How does a small helical protein hold on to a surface that is part grease and part charge? This site on the insect nuclease Harbi1 sets leucines, isoleucines and a tryptophan among arginines and aspartates, so a binder must cover nonpolar patches without stranding charged groups away from water. All structures and binding outcomes here come from computation, and none from experiment.

The target sequence is MIPARNQLLSVLWLLATPDSYRSVADRFGMGKSSLSNCFMRVIEALNDIADDIIVWPTGDKLLTVKEKFRKNGGLPDVIGAIDGTDIEVKGPKEHTQFYINRKKRFNITLQAVCDSQLSFTDCFAGFAGSVGDLRVFRNSDVWHAVQENRRAFFPDQEFIIGDKAYPVLTWCIPPFRNLGNLTQAQQKFNQTLSKMRQVIERAFALLKGRWRRLKYLDMNRDDMIPFTIIACCVLHNICLDGVNDAIDDFIDEGSDDIINNNEVFQEVIIENDADGEIKRNYLVTLVS

The starting 63-residue minibinder is MKKKKKFSRLFFRISPKTLKNLRVIAYKITGDEEEAKEAAEEIKKEFKEYYDANYDEDGNERE

The two are predicted to dock like this:
């Protein structure tokens, strides 16, 4: 029977490093099959507490998040920034047709909402990376939950901020698309949103920089990939509650694997809400 | 490019709230409250020892 300390530490080490299962197993004096069993057990335990750790802000926390976002960029009522990031996973074998071609990468999308302090308040993982951000959003748990009871998430005028891939809704506000005719006020609004949204990019960088296994997730159990991603998000929030003197180093580490792959296969059909567009135009007046 | 230190293997000083979460995780692994408490305290001690061995008081990596 492996001590709980060894079970937990070995898995934390495995998630925090790119080391092989054998290397980590040797480090902790256990067999690879024992490490695999510990991994599954710890991932399950982390997922079991996810609803206690990844929590949408309510009450006093909601007020604090709004105030911190306002200080960051000047817009009132912002309670989160939403975006997706890709987790590269082990792909199938390549066909020989293009042996020297760039390898196709297989990705699983993590959609997340974070607060002004880099903590995730919602996480949704499991869609293939080729599915565009809008489709992931419309099929996510947060989308369905908000449709069922919007006021539980947005009691008054609160909203989250997204990039141009997200629809304009009363509770989700993206920047104006730059079609060459943006007013000066609209340009200022887009700049404000861009600044305030830096938190979600920093949160993803921190996640991948601290839990480096997420840079390339090589797992035999494809069904466990989403749960492993969520487990790392739980750990991300847990570590942020502590004192973390090297957070910038982790952010730099997670930012280093970003390559010129910002060309995404985005859906161009976006269904905006008229009331959402009215709200966005009002928000422009608050920063101009 | 090199001198880019790989920092992600290092763990940080564990706060009381993080320690509580570690105990909960360990309890879900073992079903034993006493073993979970002991494991969380051992992990906290090891994280501190590892951090102190690798970082100075200002948070800079030691050679």
């Amino acid at each position: 029977m492996i001590p709980a300390r060894n079970q937990l530490l070995s898995v934390l080490w495995l998630l925090a490093t790119p080391d092989s299962y054998r290397s980590v197993a040797d480090r902790f004096g256990m067999g690879k099959s024992s490490l695999s069993n510990c991994f599954m057990r710890v991932i399950e335990a982390l997922n079991d507490i996810a609803d206690d750790i990844i929590v949408w802000p309510t009450g006093d926390k909601l007020l604090t998040v709004k105030e911190k976002f306002r200080k960051n960029g000047g817009l009132p009522d912002v309670i989160g920034a939403i975006d997706g990031t890709d987790i590269e996973v082990k792909g199938p074998k390549e066909h020989t047709q293009f042996y020297i071609n760039r390898k196709k990468r297989f990705n699983i999308t993590l959609q997340a909402v974070c607060d002004s302090q880099l903590s995730f308040t919602d996480c949704f993982a499991g869609f293939a990376g080729s599915v565009g951000d809008l489709r992931v959003f419309r099929n996510s748990d947060v989308w369905h939950a908000v449709q069922e009871n919007r006021r539980a998430f947005f009691p008054d005028q609160e909203f989250i901020i997204g990039d141009k891939a997200y629809p304009v809704l009363t509770w989700c506000i993206p920047p104006f698309r730059n079609l060459g005719n943006l007013t000066q006020a609209q340009q200022k609004f887009n700049q404000t949103l861009s600044k305030m949204r830096q938190v979600i990019e920093r949160a993803f960088a921190l996640l991948k920089g601290r839990w480096r296994r997420l840079k390339y997730l090589d797992m035999n159990r494809d069904d466990m990939i989403p749960f492993t991603i969520i487990a790392c998000c739980v750990l991300h929030n847990i570590c942020l509650d502590g004192v973390n003197d090297a957070i910038d180093d982790f952010i730099d580490e997670g930012s280093d694997d970003i390559i010129n792959n910002n060309e995404v296969f985005q859906e161009v059909i976006i269904e905006n809400d008229a009331d959402g567009e009215i709200k966005r135009n009002y928000l422009v007046t608050l920063v101009s | 490019m090199k001198k880019k230190k790989k920092f992600s293997r290092l763990f940080f000083r564990i706060s009381p709230k993080t320690l509580k979460n570690l105990r909960v995780i360990a309890y879900k692994i073992t079903g034993d409250e006493e073993e979970a408490k002991e494991a969380a305290e051992e992990i906290k001690k090891e994280f501190k020892e590892y951090y102190d061995a690798n970082y100075d008081e200002d948070g800079n990596e030691r050679e």

The binder has three helices, with a loop between the first and second. Every mutation is in the binder, and each mutant is made from, and compared with, the current lead, initially the starting design.

What does p.Leu10Lys + p.Arg13Leu + p.Lys17Thr + p.Ile25Met do? The mutant is expected to be a much weaker binder, and has no reliable placement. In the lead's second helix, Lys17 forms a salt bridge with target Asp241 and Ile25 rests against target Leu8, Leu46 and Ile49, while the other mutated residues only graze the target. Threonine cannot supply that charge and methionine is more flexible than isoleucine, so either could contribute.

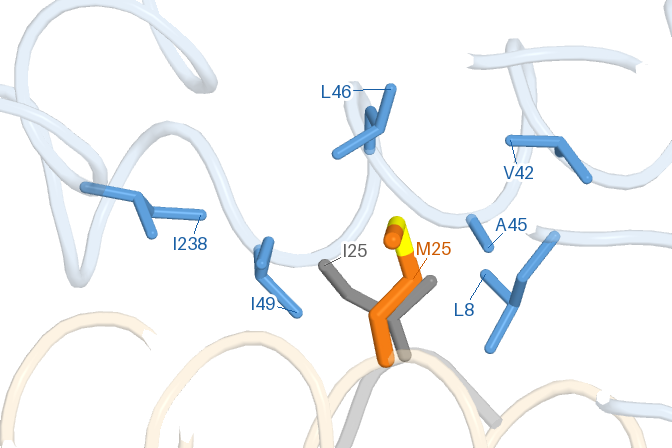
Close-up of p.Ile25Met with target Leu8, Leu46 and Ile49, showing the old side chain in gray, the new one in orange and target residues in blue. Here and below, any dashes link polar atoms that lie close in one sampled model; some don't hold up in repeat predictions, and the text doesn't count them.

How does p.Phe7Ile + p.Lys28Tyr fare? It underperforms badly in silico, leaving the binding mode uncertain. Binder Phe7, in the first helix, has no steady contact, but Lys28, in the second, lies along target Ala45, Asp48 and Ile49. Lysine's flexible hydrocarbon chain and positive tip plausibly suit that mixed patch better than a rigid, neutral ring.

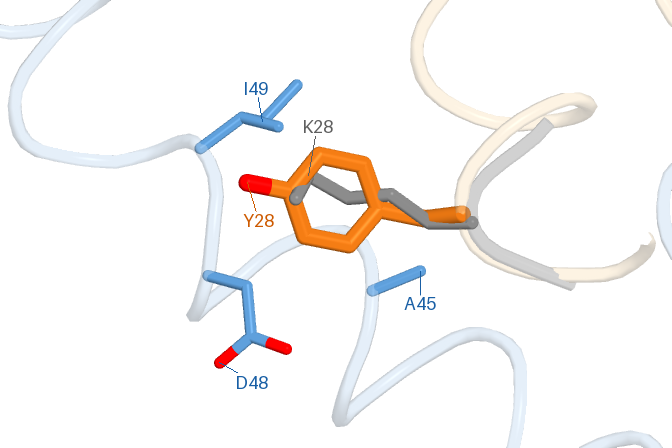
Close-up of p.Lys28Tyr with target Ala45, Asp48 and Ile49.

What about p.Phe12Ile + p.Arg13Trp + p.Leu22Asp + p.Ile25Trp? The set is predicted to destabilize the complex severely, and no convincing arrangement emerges. The lead's loop residues Phe12 and Arg13 brush target Val243, and its Leu22 brushes target Leu8. Aspartate brings charge near that leucine, while tryptophan may overfill the nonpolar space Ile25 occupies.

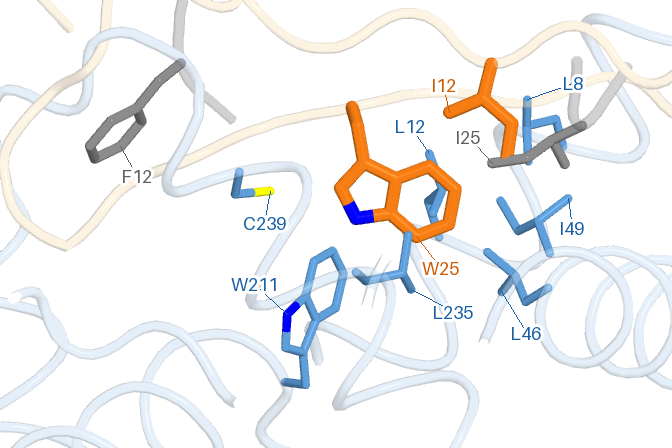
Close-up of p.Ile25Trp + p.Phe12Ile laid onto the earlier design's pose, with target Leu8, Leu46, Ile49 and Trp211.

What comes of p.Phe11Trp + p.Ile25Phe? This is expected to hurt greatly, with no dependable docking. The binder's loop residue Phe11 leans on target Trp13, and its Ile25 meets the target's leucines and isoleucine. Both replacements stay hydrophobic but grow, suggesting a problem of shape at one or both positions.

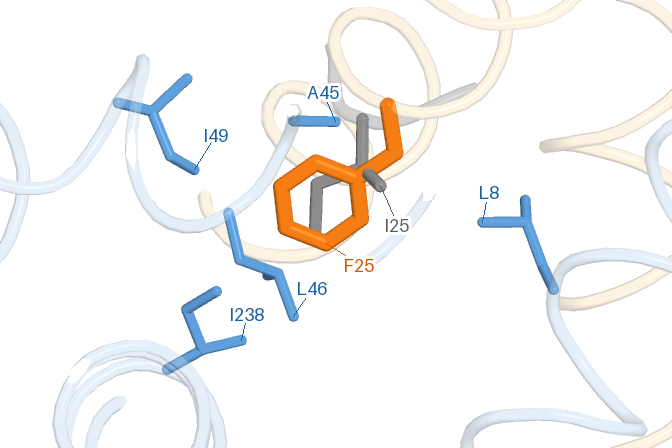
Close-up of p.Ile25Phe with target Leu8, Leu46 and Ile49.

Where does p.Arg13Ile + p.Ile29Gln lead? The modelled interface deteriorates sharply, and the binder's position becomes doubtful. Binder Arg13 is marginal to the interface, whereas Ile29, in the second helix, touches target Val42. A polar amide is a poor partner for valine, which may explain part of the loss.

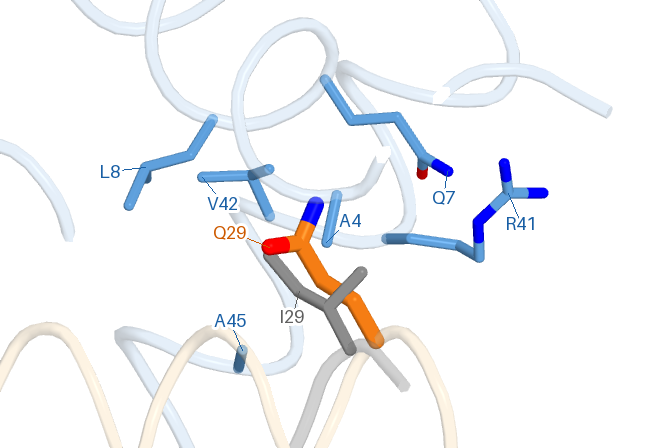
Close-up of p.Ile29Gln with target Leu8, Arg41 and Val42.

What happens with p.Lys3Asn + p.Ala26Leu? The mutant is expected to be a stronger binder and becomes the current lead. Neither original residue has a steady partner. Now Asn3, in the first helix, touches target Thr17 and hydrogen-bonds to target Asp19 and Arg212, as an amide can both donate and accept. Leu26, in the second helix, reaches target Ala4 and Leu8, covering nonpolar surface that alanine misses.

The pose also shifts. Binder Lys6 gains a salt bridge with target Glu253, and binder Lys4 and Phe7 meet target Trp13 and Leu12, respectively. Binder Phe11 leaves target Trp13, while Ile25 and Ile43 leave target Leu8. Credit belongs to the pair and this rearrangement together.

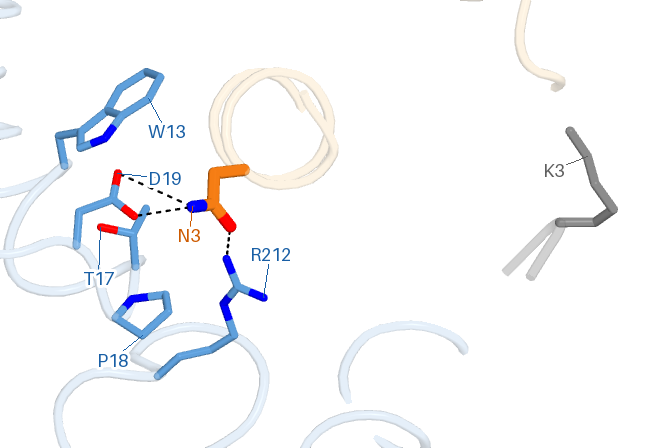
Close-up of p.Lys3Asn, with the old binder laid onto the new pose, beside target Thr17, Asp19 and Arg212.

What is the effect of p.Arg9Thr + p.Arg13Thr? It underperforms in silico. Binder position 9, in the first helix, trades target Ala246 for Phe250, and position 13 trades target Val243 for Gly242. Binder Lys6 gains target Phe250, but the binder's Lys4, Phe11 and Phe12 lose target Trp13, Cys239 and Asp245, respectively. The shorter side chains may seat this stretch less snugly.

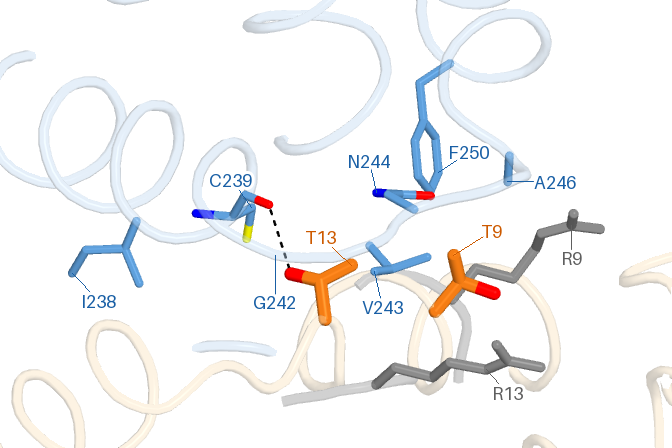
Close-up of p.Arg13Thr + p.Arg9Thr with target Gly242, Val243, Ala246 and Phe250.

How does the complex respond to p.Phe12Val + p.Ala39Trp? It is predicted to be strongly destabilized, with no trustworthy structure. The lead's Phe12 covers target Val243 and Asp245, and its Ala39, in the third helix, sits against target Arg5. Valine may reach too little in the loop, or tryptophan may find no room where a methyl group fits.

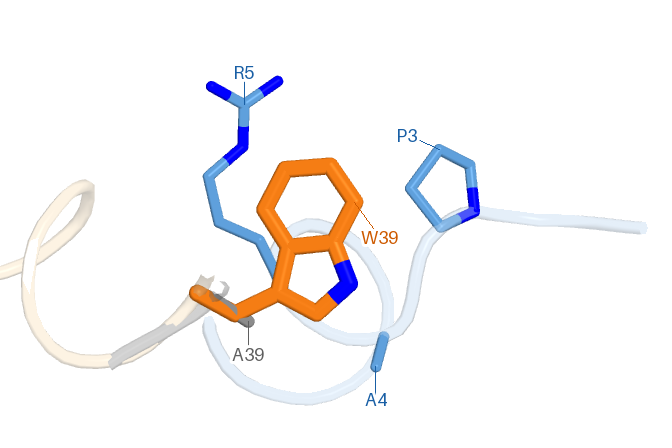
Close-up of p.Ala39Trp with target Pro3, Ala4 and Arg5.

What does p.Ser15Arg + p.Glu35Trp bring? The pair is expected to hurt considerably, and the binder finds no clear seat. Its loop residue Ser15 only skims target Asp241 and Gly242, and its third-helix Glu35 skims target Ala4. Such light contacts do not explain the result, though both replacements add bulk.

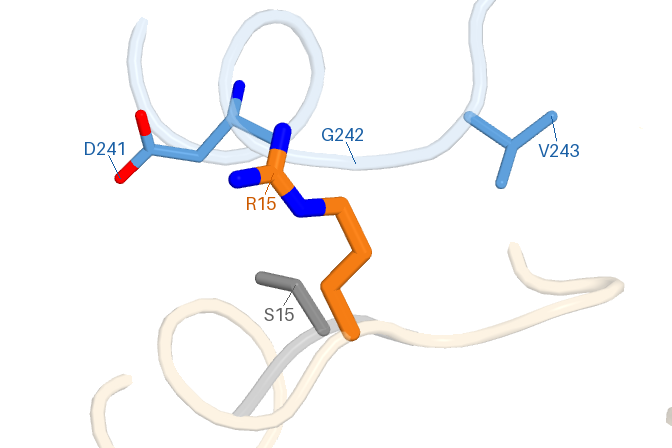
Close-up of p.Ser15Arg with target Asp241, Gly242 and Val243.

And p.Lys6His + p.Ile25Phe + p.Ile43Pro + p.Phe47His? This is expected to be a far weaker binder, of uncertain orientation. Histidine is usually neutral, a poor substitute in Lys6's salt bridge with target Glu253, and phenylalanine enlarges Ile25 beside target Leu46 and Ile49. In the binder's third helix, Ile43 touches target Arg5 and Leu9, and Phe47 also touches Leu9. Proline could break that helix, and histidine makes the patch more polar.

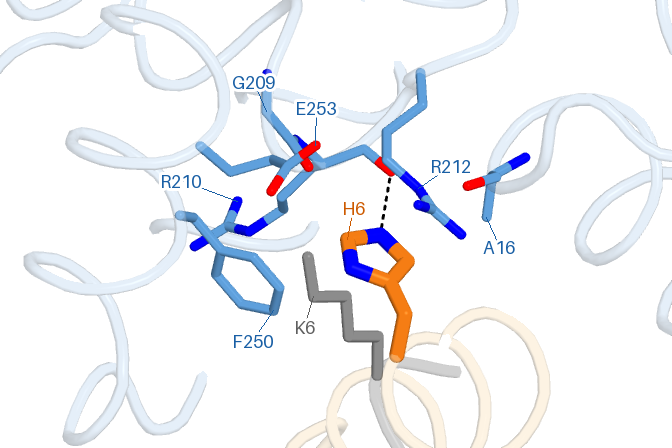
Close-up of p.Lys6His with target Arg210, Arg212 and Glu253.

What follows from p.Phe12Arg + p.Ser15Asn? The modelled interface deteriorates markedly. The pose shifts, leaving binder Arg12 just grazing target Asp249 and Phe250, away from Phe12's partners Val243 and Asp245, while binder Asn15 grazes Val243. Binder Arg9 gains target Trp13 and a salt bridge with Asp19, and binder Phe7 finds target Phe28. These apparently fail to offset lost links from binder Asn3, Lys4 and Lys6 to target Arg212, Trp13 and Glu253, respectively.

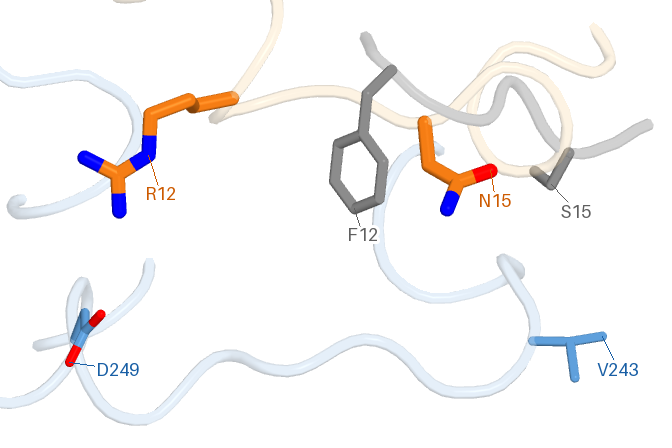
Close-up of p.Phe12Arg + p.Ser15Asn, with the old binder laid onto the new pose, beside target Val243 and Asp249.

What follows from p.Lys6Arg + p.Phe12Arg? The mutant outperforms in silico and takes over as the current lead. Binder Arg6 keeps the salt bridge with target Glu253 and adds hydrogen bonds to the backbone of target Ala16, Gly209 and Arg210. Its broad guanidinium group can donate in more directions than lysine's tip, although the like charge of target Arg212 remains close.

Binder Arg12 retains phenylalanine's contacts with target Val243 and Asp245 and adds a salt bridge to the latter. Binder Thr18 gains target Ile238, while Asn3 loses its bond to target Arg212 and Phe11 leaves target Leu12. Since p.Phe12Arg also appears in the previous mutant, its predicted value seems to depend on the accompanying mutation.

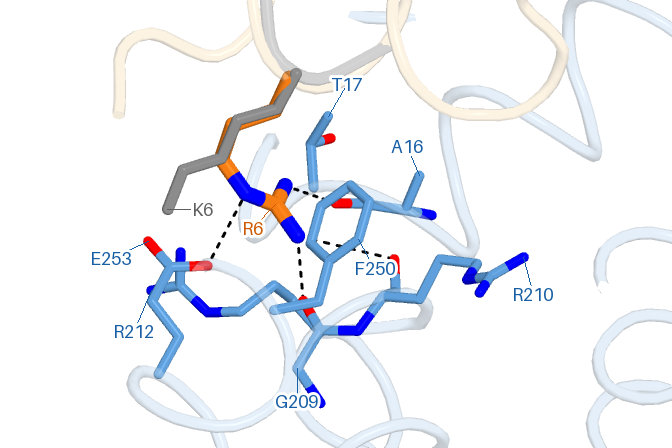
Close-up of p.Lys6Arg with target Ala16, Gly209, Arg210, Arg212 and Glu253.

How does p.Phe7Val + p.Arg13Asp compare? It performs about the same in silico, so the lead stands. Binder Val7 keeps target Trp13 but loses Leu12, which binder Phe47 picks up. Binder Asp13 touches target Val243 as arginine does, and Arg12 adds a backbone hydrogen bond there. Compensation may hide small effects, but position 13 appears not to need a positive charge here.

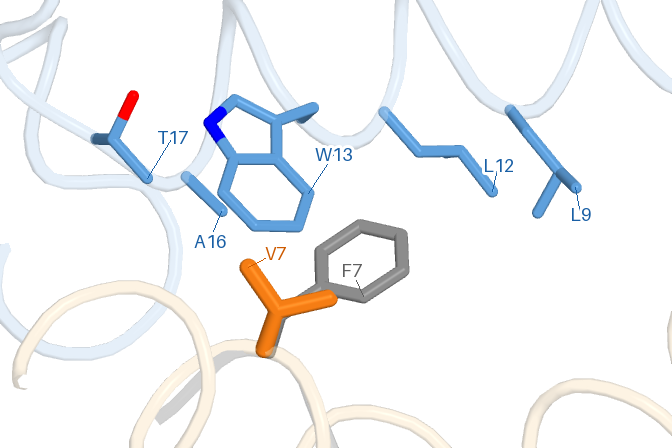
Close-up of p.Phe7Val with target Leu9, Leu12 and Trp13.

What does p.Arg12Asp + p.Val24Leu + p.Glu35Asp + p.Ile43Tyr yield? It is predicted to destabilize the complex substantially. Binder Asp12 hydrogen-bonds to the backbone of target Asp245 and Ala246, but replaces the salt bridge with like-charge repulsion, a plausible cause. Binder Leu24 sits more fully on target Ile49, the shorter Asp35 withdraws from target Ala4, and Tyr43 keeps isoleucine's partners, target Arg5, Leu8 and Leu9. Binder Thr18 also loses target Ile238.

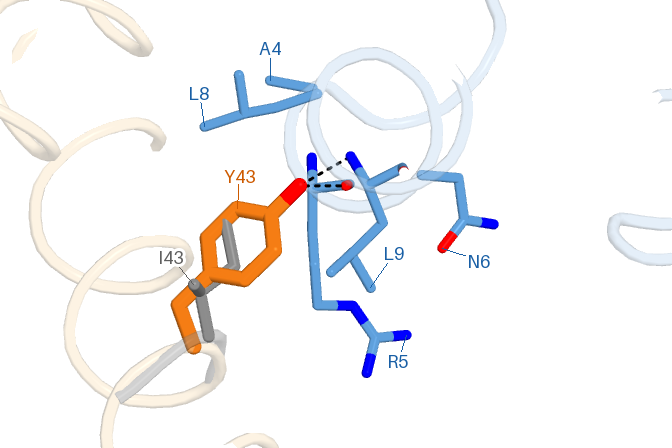
Close-up of p.Ile43Tyr with target Arg5, Leu8 and Leu9.

What about p.Arg9Tyr + p.Phe11Tyr + p.Thr18Lys + p.Ala39Leu? The mutant underperforms heavily in silico and cannot be placed with assurance. In the current lead, Arg9 forms salt bridges with target Asp245 and Asp249, Phe11 touches target Cys239, Thr18 hydrogen-bonds to the backbone of target Ile238, and Ala39 abuts target Arg5. Crowding, or a buried hydroxyl or charge, could be responsible, but the causes cannot be separated.

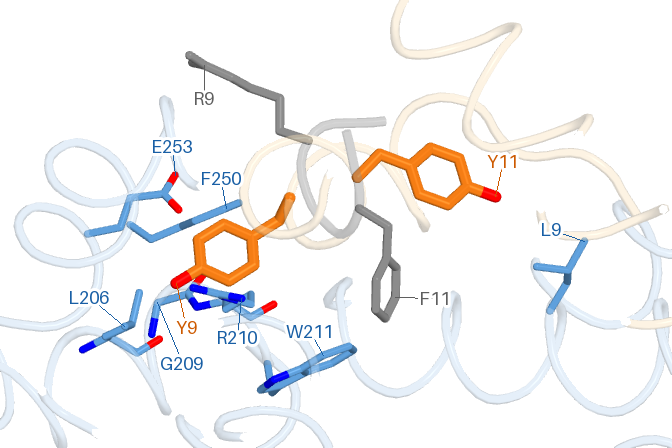
Close-up of p.Arg9Tyr + p.Phe11Tyr laid onto the earlier design's pose, with target Arg210, Trp211, Phe250 and Glu253.

How does p.Lys4Leu + p.Leu10Arg + p.Phe11Pro + p.Glu35Arg turn out? It is expected to be a much weaker binder, with an unresolved binding mode. The lead's Leu10 nestles against target Ala16, Arg210 and Trp211, where arginine would put positive charge beside positive charge. Proline removes the ring touching target Cys239 and constrains the loop. Binder Lys4 skims target Trp13 and Glu35 touches target Ala4, so their replacements may matter too.

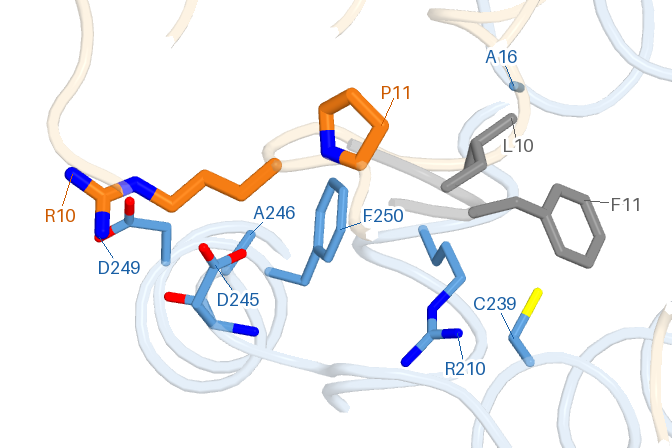
Close-up of p.Leu10Arg + p.Phe11Pro laid onto the earlier design's pose, with target Ala16, Arg210 and Cys239.

What results from p.Arg9Leu + p.Thr18Ile + p.Val24Thr + p.Glu63Gln? The modelled interface improves, making this the current lead. Binder Leu9 keeps target Ala246 while giving up Phe250 and the salt bridges, so those are apparently dispensable in this combination. Ile18, in the second helix, exchanges threonine's hydrogen bond for contact with target Ile238 and Asp241, perhaps burying more nonpolar surface. Binder Thr24 only brushes target Ile49, as valine does, and Gln63 has no steady partner. Elsewhere, binder Met1, Arg6 and Phe7 gain target Glu253, Thr17 and Leu9, respectively, while Phe47 leaves Leu9. No single mutation can claim the gain.

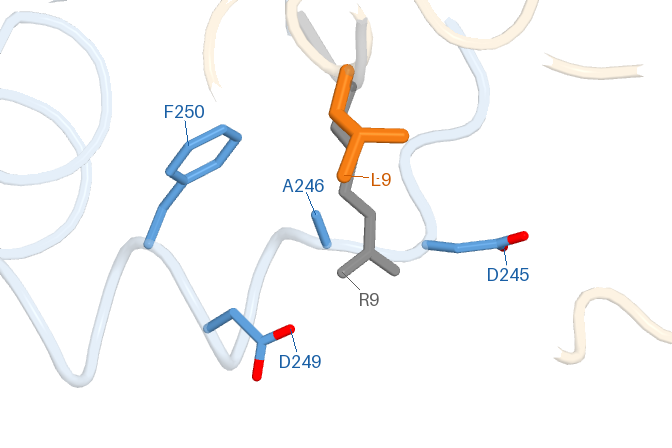
Close-up of p.Arg9Leu with target Asp245, Ala246, Asp249 and Phe250.

Which design comes out best overall? This last one, carrying p.Lys3Asn + p.Lys6Arg + p.Arg9Leu + p.Phe12Arg + p.Thr18Ile + p.Val24Thr + p.Ala26Leu + p.Glu63Gln, is expected to be a far stronger binder than the start, and its interface is predicted with confidence.

Its sequence is MKNKKRFSLLFRRISPKILKNLRTILYKITGDEEEAKEAAEEIKKEFKEYYDANYDEDGNERQ

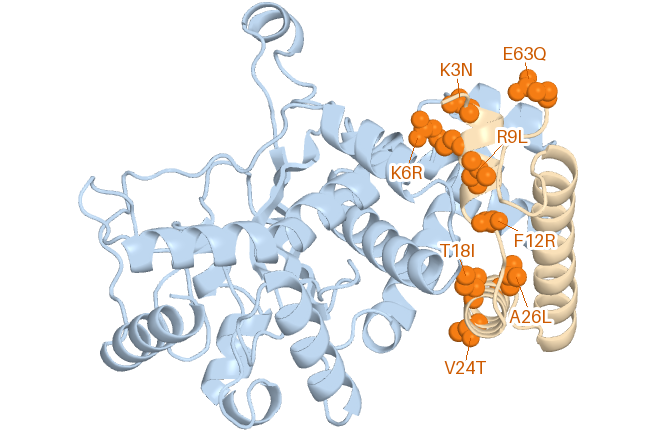
The whole final complex, with the target pale blue, the binder pale orange and side chains that differ from the start as orange spheres.

So what does this target want from a binder? The predictions favor medium-sized aliphatic side chains along the second helix: Ile18 on target Ile238, Ile25 on target Leu46 and Ile49, Leu26 on target Ala4 and Leu8, and Ile29 on target Val42. Binder Phe7, Leu10, Phe11 and Ile43 extend that nonpolar cover across target Leu9, Leu12, Trp13, Trp211 and Cys239, with Ala39 staying small beside target Arg5.

Around this core, they favor matched polar groups: binder Arg6 with target Glu253 and nearby backbone, Arg12 and Tyr51 with target Asp245, Lys17 with target Asp241, Lys28 beside target Asp48, Glu46 with target Arg5, and Asn3 with target Asp19.

They disfavor extra bulk at binder positions 25 and 39, polar or charged replacements at 10 and 29, an acid at 12, and proline at interface positions. Because every mutant combines mutations, these preferences remain inferences about individual residues.